The target was a hemerythrin domain-containing protein from a Nitrospinota bacterium: MKRSQELIRFSREHHPALVLARRVKLNAPGGGVFKRLAGEFPAKWKKEIAPHFAEEERSILPRLVAAGATELAERLQRDHAELRRLSTQAMGGDAAALKEFGKLIYDHIRFEERVLFPYYEKLTGLF

The starting antibody Fv, numbered sequentially along each chain, was: VH: EVQLVQSGAEVKKPGESLKISCKGSGYTFTDRPLHWVRQAPGQRLEWMGSIDPEDGETAYNQKFKDRFVFSLDTSVSTAYLQISSLKAEDTAVYYCARGSHDNKVYWGQGTTVTVSS VL: DIQMTQSPSSVSASVGDRVTITCSASQGIAFHLNWYQQKPGKAPKLLIYHVDNLQSGVPSRFSGSGSGTDFTLTISSLQPEDFATYYCQYNGFGIATFGGGTKLEIK

Predicted starting complex, target first:
């Protein structure tokens, strides 16, 4: 199934976040690899993940709302809000928050790829 | 380059049948549903329905649920519109059309059908 | 069942005029409103999709606006090549309904 260029771009941006999620999952918080991931996280959040969320909220969310897809719109907003809260805690040195961020961003990306994006293609498709 | 090429003009008498073809090229035929649109002389465009080449599912505008049949031959990337028991009011141009994921719509050139005694 | 009511049914205007065509839906259709141009003997051409998005290659003198049930196509400065019939279209979730058309004649 072919996706719009907008959704292809969002899907490409998901890959680095999935890599982060996997690395956070596989490494213990006290270990050197985890500490390196925690040190790199603020830049990845600021440069990649936060702008990605903002763009989804700017381009996808208004159309979900206009179409009355309130459950999908609310899920998108709730997941993004929680991931922002966890990111703030993780950047403050909370290793458990970074672990939880990894779990939630994985689940969130799967929701977008398997549920939200297929719906959005049907919603915005011509003919 | 995406193209939809339709079969040529038809002149028919009432009671006969016809089958219009719409051959797609330049895209994956199963990516998007193919739609049929009718335009009688001097009249508005009328959406007739669609067929999904992925699974053969059809959707018909209720006005066109009788005498009009959509079908496919995916081996040659072609959709068909069959009209049976032709009536004078079936005189029209018949278009096939499909959308794309980049917010474009592609139209066939139209097939002119004239039904007269 | 969504019905699209388009007005006027025809309009005659001069080159350089501003022309406005309206389209009303029988119920709210969100952003699922498109505009087509059709010249005699030709297939329809998509001008504007989702209310106000100009299709690539369409001159900027064309614009769309509206929300809910009431939508407008505007041509800001009419050109000789704009002689055509214009259709609004509801198109959402695999269904389409066209308006009755507006025939634009250039004096």
């Amino acid at each position: 199934m072919k996706r719009s260029q907008e959704l292809i771009r969002f899907s490409r941006e998901h890959h680095p976040a999935l890599v982060l999620a996997r690395r956070v999952k596989l490494n213990a918080p006290g270990g050197g690899v985890f500490k390196r991931l925690a040190g790199e996280f603020p830049a990845k959040w600021k440069k990649e993940i936060a702008p990605h969320f903002a763009e989804e909220e700017r381009s996808i969310l208004p159309r979900l709302v206009a179409a009355g897809a309130t459950e999908l719109a609310e899920r998108l907003q709730r997941d993004h809000a929680e991931l922002r809260r966890l990111s703030t805690q993780a950047m403050g040195g909370d290793a458990a928050a970074l672990k939880e961020f990894g779990k939630l961003i994985y689940d969130h990306i799967r929701f977008e790829e398997r549920v939200l994006f297929p719906y959005y293609e049907k919603l915005t498709g011509l003919f | 380059e995406v193209q939809l090429v339709q079969s040529g003009a038809e002149v028919k008498k009432p009671g006969e049948s016809l089958k219009i073809s719409c051959k797609g090229s330049g895209y994956t035929f199963t990516d998007r549903p193919l739609h049929w649109v009718r335009q009688a002389p001097g009249q508005r465009l009328e959406w007739m329905g669609s067929i999904d080449p992925e699974d053969g599912e059809t959707a018909y505008n209720q006005k066109f649920k009788d005498r009009f049949v959509f079908s496919l031959d995916t081996s040659v990337s072609t959709a068909y519109l069959q009209i049976s028991s032709l009536k004078a009011e079936d005189t029209a141009v018949y278009y096939c059309a499909r959308g794309s994921h980049d917010n474009k719509v592609y139209w066939g050139q139209g097939t002119t059908v004239t039904v007269s005694s | 069942d969504i019905q699209m009511t388009q007005s006027p049914s025809s309009v005659s205007a001069s080159v350089g005029d501003r022309v406005t065509i309206t389209c009303s839906a029988s119920q709210g259709i969100a952003f699922h409103l498109n505009w087509y141009q059709q010249k005699p003997g030709k297939a329809p051409k998509l001008l504007i999709y989702h209310v106000d998005n100009l299709q690539s290659g369409v001159p900027s003198r064309f614009s769309g606006s509206g929300s809910g049930t009431d939508f407008t196509l505007t041509i800001s400065s009419l050109q000789p090549e704009d002689f055509a019939t214009y259709y609004c279209q509801y198109n959402g979730f695999g269904i389409a309904t066209f308006g009755g058309g507006t025939k634009l004649e250039i004096k």

The site brought together the target's two ends, an N-terminal stretch around Lys2 and a C-terminal tail finishing in Leu126 and Phe127. Beside them lay a helical patch including Arg63, Tyr119 and Leu123. All structures and binding outcomes here were computed, not measured.

## Step 1: both chains

Heavy-chain N103L/V105A with light-chain Y49N came out far behind the starting design in the prediction, with no reliable pose. Val105 had rested against target Leu126 and Phe127, Tyr49 had covered Leu126, and Asn103 had only grazed the tail. Shrinking the valine and tyrosine plausibly removed hydrophobic cover, though no replacement was isolated.

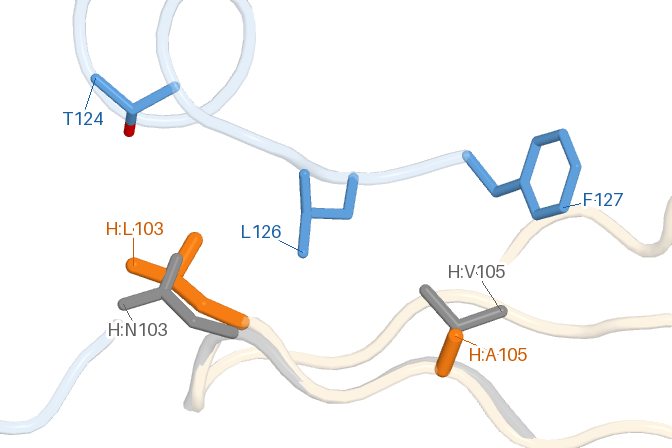
Heavy-chain N103L/V105A overlaid on the earlier pose near target Thr124, Leu126 and Phe127, with old side chains gray, new ones orange and target residues blue. In every panel, a dashed line is a polar contact in that particular model; only those that persist from model to model count as bonds in the text.

## Step 2: both chains

With heavy-chain H101E/K104W and light-chain H50D, predicted binding was much weaker. His101 had hydrogen-bonded to the target's Lys2 backbone and Glu121, His50 to the Thr124 backbone, while Lys104 was peripheral. The variant found no convincing placement, so repulsion between the new glutamate and Glu121 was only one possible cause.

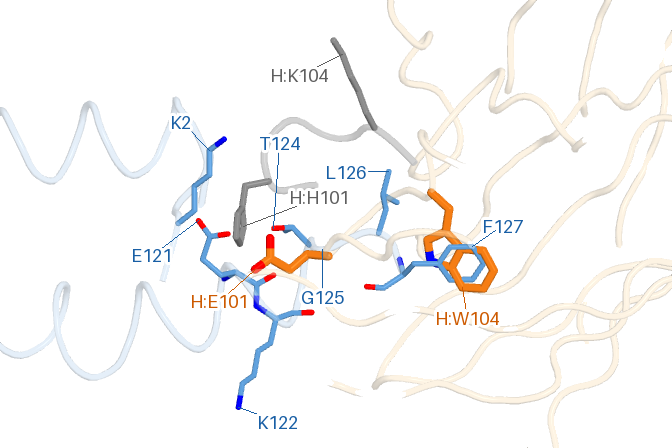
Heavy-chain H101E/K104W overlaid on the earlier pose near target Lys2, Glu121 and the C-terminal tail.

## Step 3: both chains

Heavy-chain H101W with light-chain F31N was far less likely to bind, by the model, and did not dock reliably. His101 had fitted against target Lys2 through Ser4, and Phe31 against Arg63, Leu123 and Thr124. Tryptophan may have crowded the first patch, or asparagine left the second uncovered.

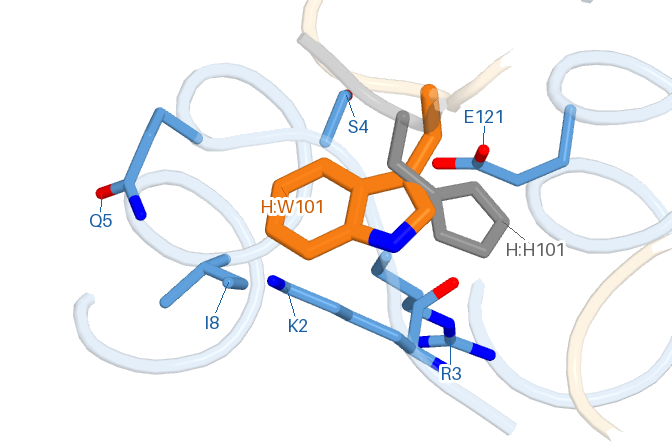
Heavy-chain H101W overlaid on the earlier pose near target Lys2 through Gln5 and Glu121.

## Step 4: both chains

Under heavy-chain H35W and light-chain F31A/N91I, the modelled interface deteriorated sharply, leaving no trustworthy pose. His35 and Asn91 had both touched target Phe127, with Asn91 also hydrogen-bonding to its backbone, which an isoleucine side chain cannot do. Alanine also removed the Phe31 ring from the helical patch. Any of these could have mattered.

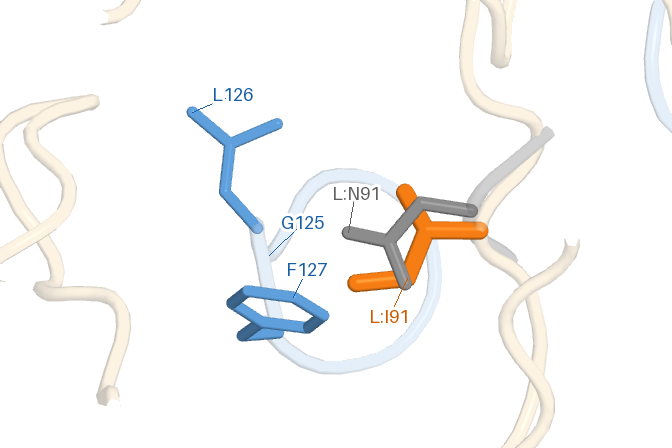
Light-chain N91I overlaid on the earlier pose beside target Gly125, Leu126 and Phe127.

## Step 5: both chains

Heavy-chain H101N with light-chain Y49R/N91K came out ahead in the prediction and became the running best. Asn101 gave up the histidine's hydrogen bonds but bonded to the target's Arg3 backbone and, main chain to main chain, to Gln5. Arg49 still lay against Leu126, and Lys91 against Phe127, though without the asparagine's hydrogen bond; both have long aliphatic stems suited to such packing.

Heavy-chain Arg32 now engaged Met1 and the Lys2 backbone, and heavy-chain Val37 reached Phe127. A better grip on the N-terminus seemed likely, but the credit belonged to the set.

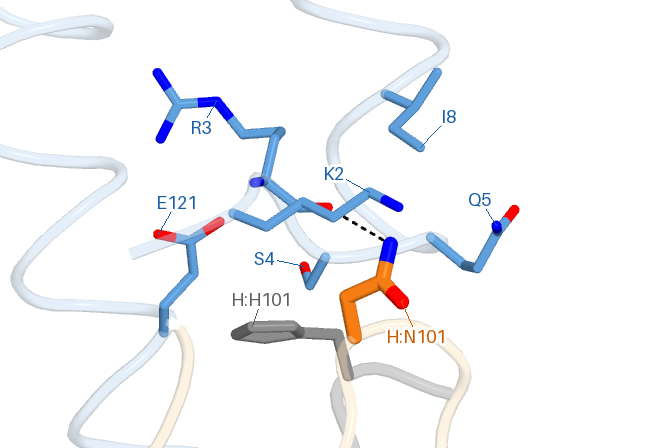
Heavy-chain H101N beside target Lys2 through Gln5, Ile8 and Glu121.

## Step 6: heavy chain

N101Y was expected to be a much weaker binder than the running best. Tyrosine still touched target Lys2 but lost the hydrogen bonds to Arg3 and Gln5, and heavy-chain Arg32 let go of Met1 and Lys2. The large ring probably kept the loop from approaching the target backbone closely.

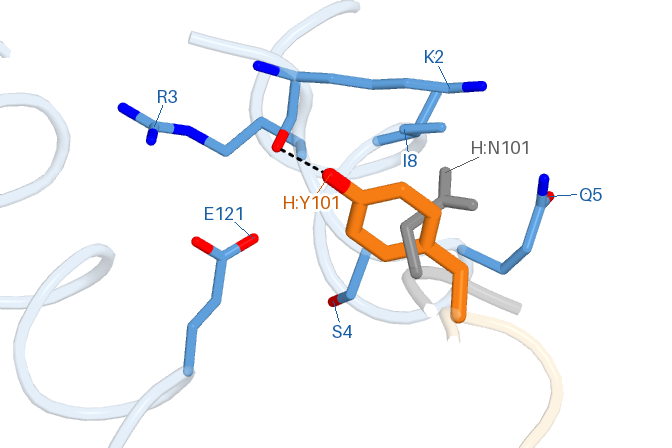
Heavy-chain N101Y beside target Lys2 through Gln5, Ile8 and Glu121.

## Step 7: heavy chain

R32I made predicted binding far weaker, and no dependable pose emerged. Arg32 had lain along target Met1 and hydrogen-bonded to the Lys2 backbone. Isoleucine has neither the reach nor the donor groups, which suggested that hydrophobic contact could not stand in for that bond.

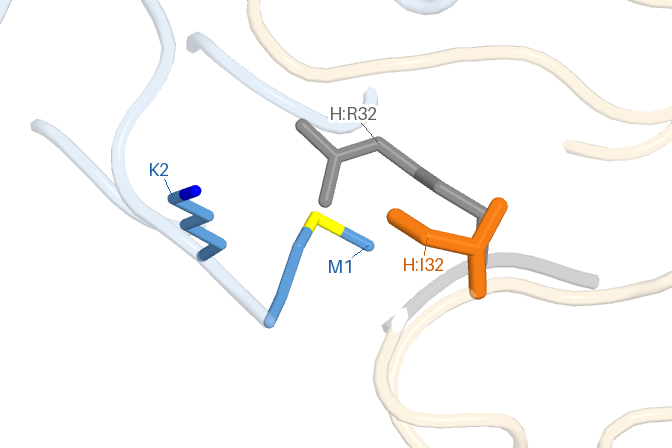
Heavy-chain R32I overlaid on the earlier pose near target Met1 and Lys2.

## Step 8: light chain

With G94D the modelled interface improved, giving a new running best. Neither glycine nor aspartate made a persistent target contact in this CDR-L3 position, although heavy-chain Asp31 now touched Lys2 and light-chain Tyr36 reached Phe127. The position's own contacts did not explain the gain.

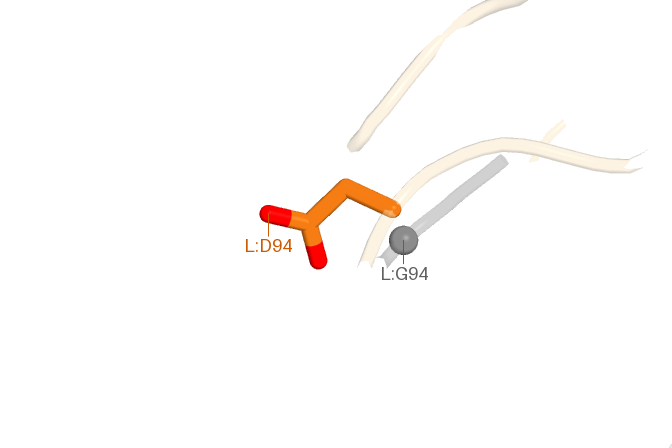
Light-chain G94D, with no target residue close enough to be drawn.

## Step 9: both chains

Heavy-chain N103G with light-chain F31N/N34S fell far behind in the prediction and could not be placed with confidence. Asn103 and Asn34 had merely brushed target Leu126, whereas Phe31 had covered Arg63, Leu123 and Thr124. As in steps 3 and 4, losing that ring was a suspect, though it was never changed alone.

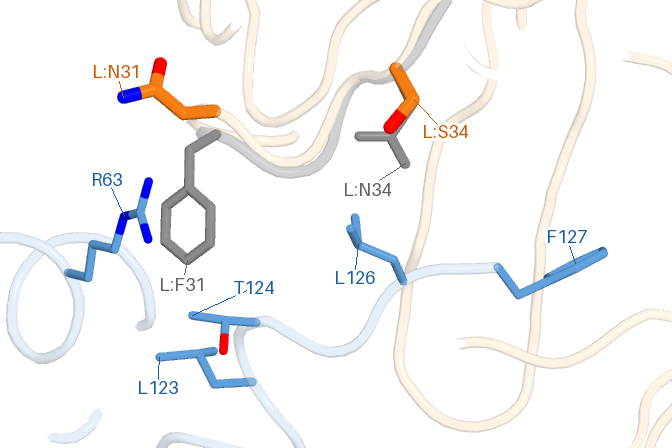
Light-chain F31N/N34S overlaid on the earlier pose near target Arg63, Leu123, Thr124, Leu126 and Phe127.

## Step 10: heavy chain

R32Y/N101Y was much less likely to bind, by the model, with no settled pose. It replaced the residues that had hydrogen-bonded to the target backbone at Lys2, Arg3 and Gln5. N101Y had already been costly alone, so the effect of Tyr32 remained unresolved.

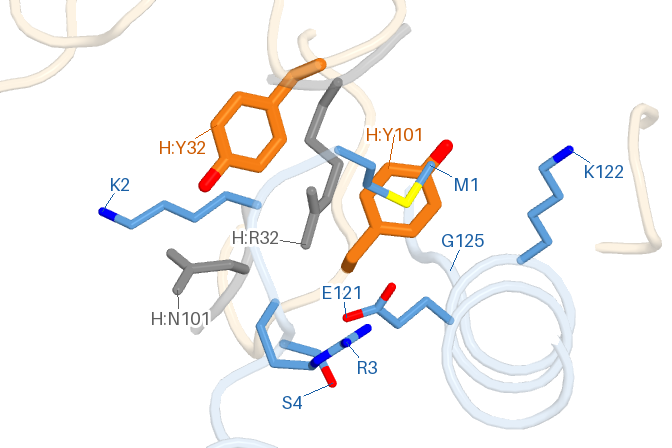
Heavy-chain R32Y/N101Y overlaid on the earlier pose near target Met1 through Ser4, Glu121 and Lys122.

## Step 11: light chain

Predicted binding was weaker with F93K. Phenylalanine had packed against target Tyr119, Lys122 and Leu123; lysine no longer reached Leu123, and light-chain Phe31 lost Leu123 and Thr124. Heavy-chain Asp52 gained a salt bridge to Lys122, and light-chain Lys91 gained backbone hydrogen bonds, but these apparently did not repay the lost packing.

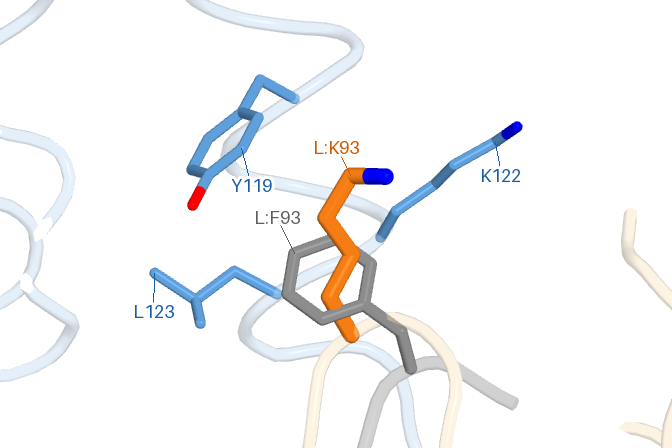
Light-chain F93K beside target Tyr119, Lys122 and Leu123.

## Step 12: both chains

The modelled interface deteriorated badly with heavy-chain N103K and light-chain F93Y. Tyr93 kept the phenylalanine's partners and Lys103 stayed marginal, so local contacts gave no clear reason. The pose shifted, however: heavy-chain Ser100 gained a main-chain hydrogen bond to target Leu126, while heavy-chain Asp31, Arg32 and Asn101 lost packing on Met1 or Lys2.

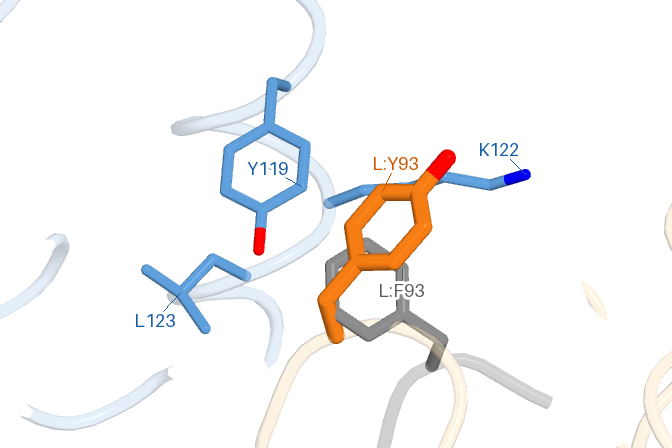
Light-chain F93Y beside target Tyr119, Lys122 and Leu123.

## Step 13: both chains

Heavy-chain D31F with light-chain H32L was expected to be a stronger binder and became the running best. Aspartate had touched only target Lys2, whereas phenylalanine also covered Met1. Leu32 kept the histidine's contact with Leu123, now aliphatic against aliphatic. Heavy-chain Glu54 gained a salt bridge to Lys2, and light-chain Lys91 a hydrogen bond to the Gly125 backbone, while heavy-chain Asn101 moved its packing from Lys2 to Met1. Better hydrophobic matching was plausible at either replacement.

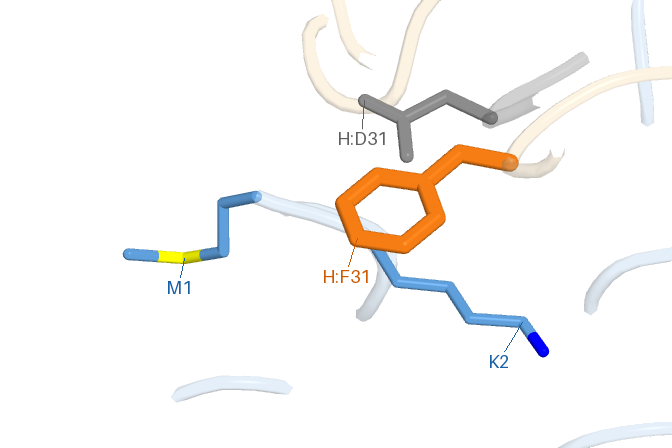
Heavy-chain D31F beside target Met1 and Lys2.

## Step 14: heavy chain

H35W, this time alone, came out far behind in the prediction. Tryptophan still touched target Phe127, and heavy-chain Ala97 joined it, but heavy-chain Trp47 lost that contact and heavy-chain Phe31 and Asn101 lost Met1. The larger ring probably reseated Phe127 and disturbed the N-terminal contacts in turn.

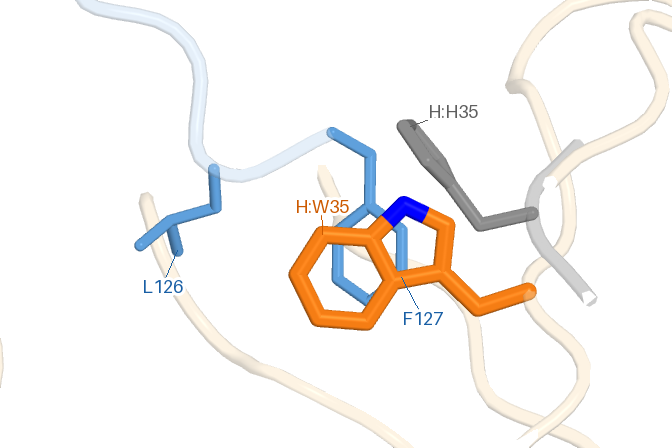
Heavy-chain H35W beside target Leu126 and Phe127.

## Step 15: heavy chain

R32A left predicted binding much weaker. Alanine made no lasting contact in place of the hydrogen bond to the target's Lys2 backbone, and heavy-chain Asn101 lost its hold on Met1, Arg3 and Gln5. Extra packing on Phe127 did not compensate. Together with R32I, this suggested that arginine supported the whole N-terminal arrangement.

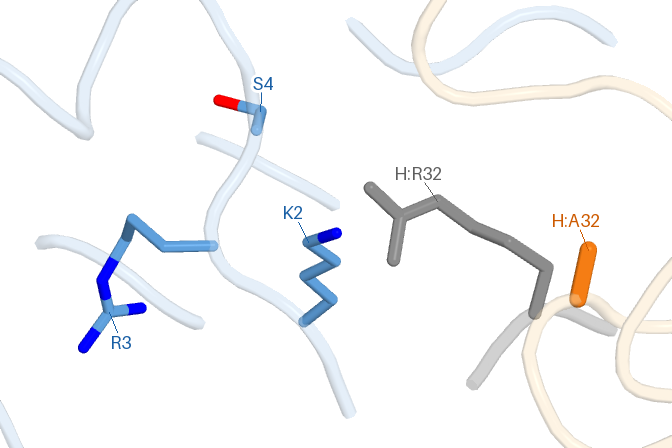
Heavy-chain R32A beside target Lys2, Arg3 and Ser4.

## The resulting design

The overall best came from step 13 and carried heavy-chain D31F/H101N and light-chain H32L/Y49R/N91K/G94D: VH: EVQLVQSGAEVKKPGESLKISCKGSGYTFTFRPLHWVRQAPGQRLEWMGSIDPEDGETAYNQKFKDRFVFSLDTSVSTAYLQISSLKAEDTAVYYCARGSNDNKVYWGQGTTVTVSS VL: DIQMTQSPSSVSASVGDRVTITCSASQGIAFLLNWYQQKPGKAPKLLIRHVDNLQSGVPSRFSGSGSGTDFTLTISSLQPEDFATYYCQYKGFDIATFGGGTKLEIK

It came out far ahead of the start in the prediction, with a confidently modelled interface. In this complex, light-chain Asp94 formed a salt bridge with target Lys122, a contact not seen when it was introduced.

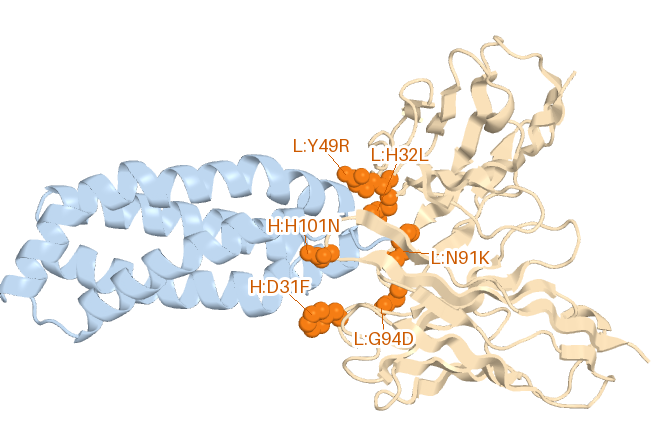
The final complex, with the target pale blue, the binder pale orange and side chains differing from the start as orange spheres.

## What the target wanted

The predictions favored holding both ends of the target at once. At the N-terminus, that meant heavy-chain Arg32 and a compact, polar Asn101 engaging the backbone, with Phe31 over Met1 and Glu54 paired with Lys2.

At the C-terminus, they favored enclosing Phe127 between the chains, using heavy-chain His35, Trp47 and Val105 and light-chain Lys91 and Phe98, with light-chain Tyr36 and Gln89 hydrogen-bonding to its backbone. Heavy-chain Val105 and light-chain Arg49 and His50 covered Leu126. The helical patch took hydrophobic light-chain side chains, Phe31, Leu32 and Phe93, with acidic Asp94 facing Lys122.

The clearest things to avoid, by the model, were a shorter, nonpolar residue at heavy-chain 32, a bulky aromatic at heavy-chain 35 or 101, and lysine at light-chain 93. Removing the light-chain Phe31 ring also looked risky, although that evidence came only from combined replacements.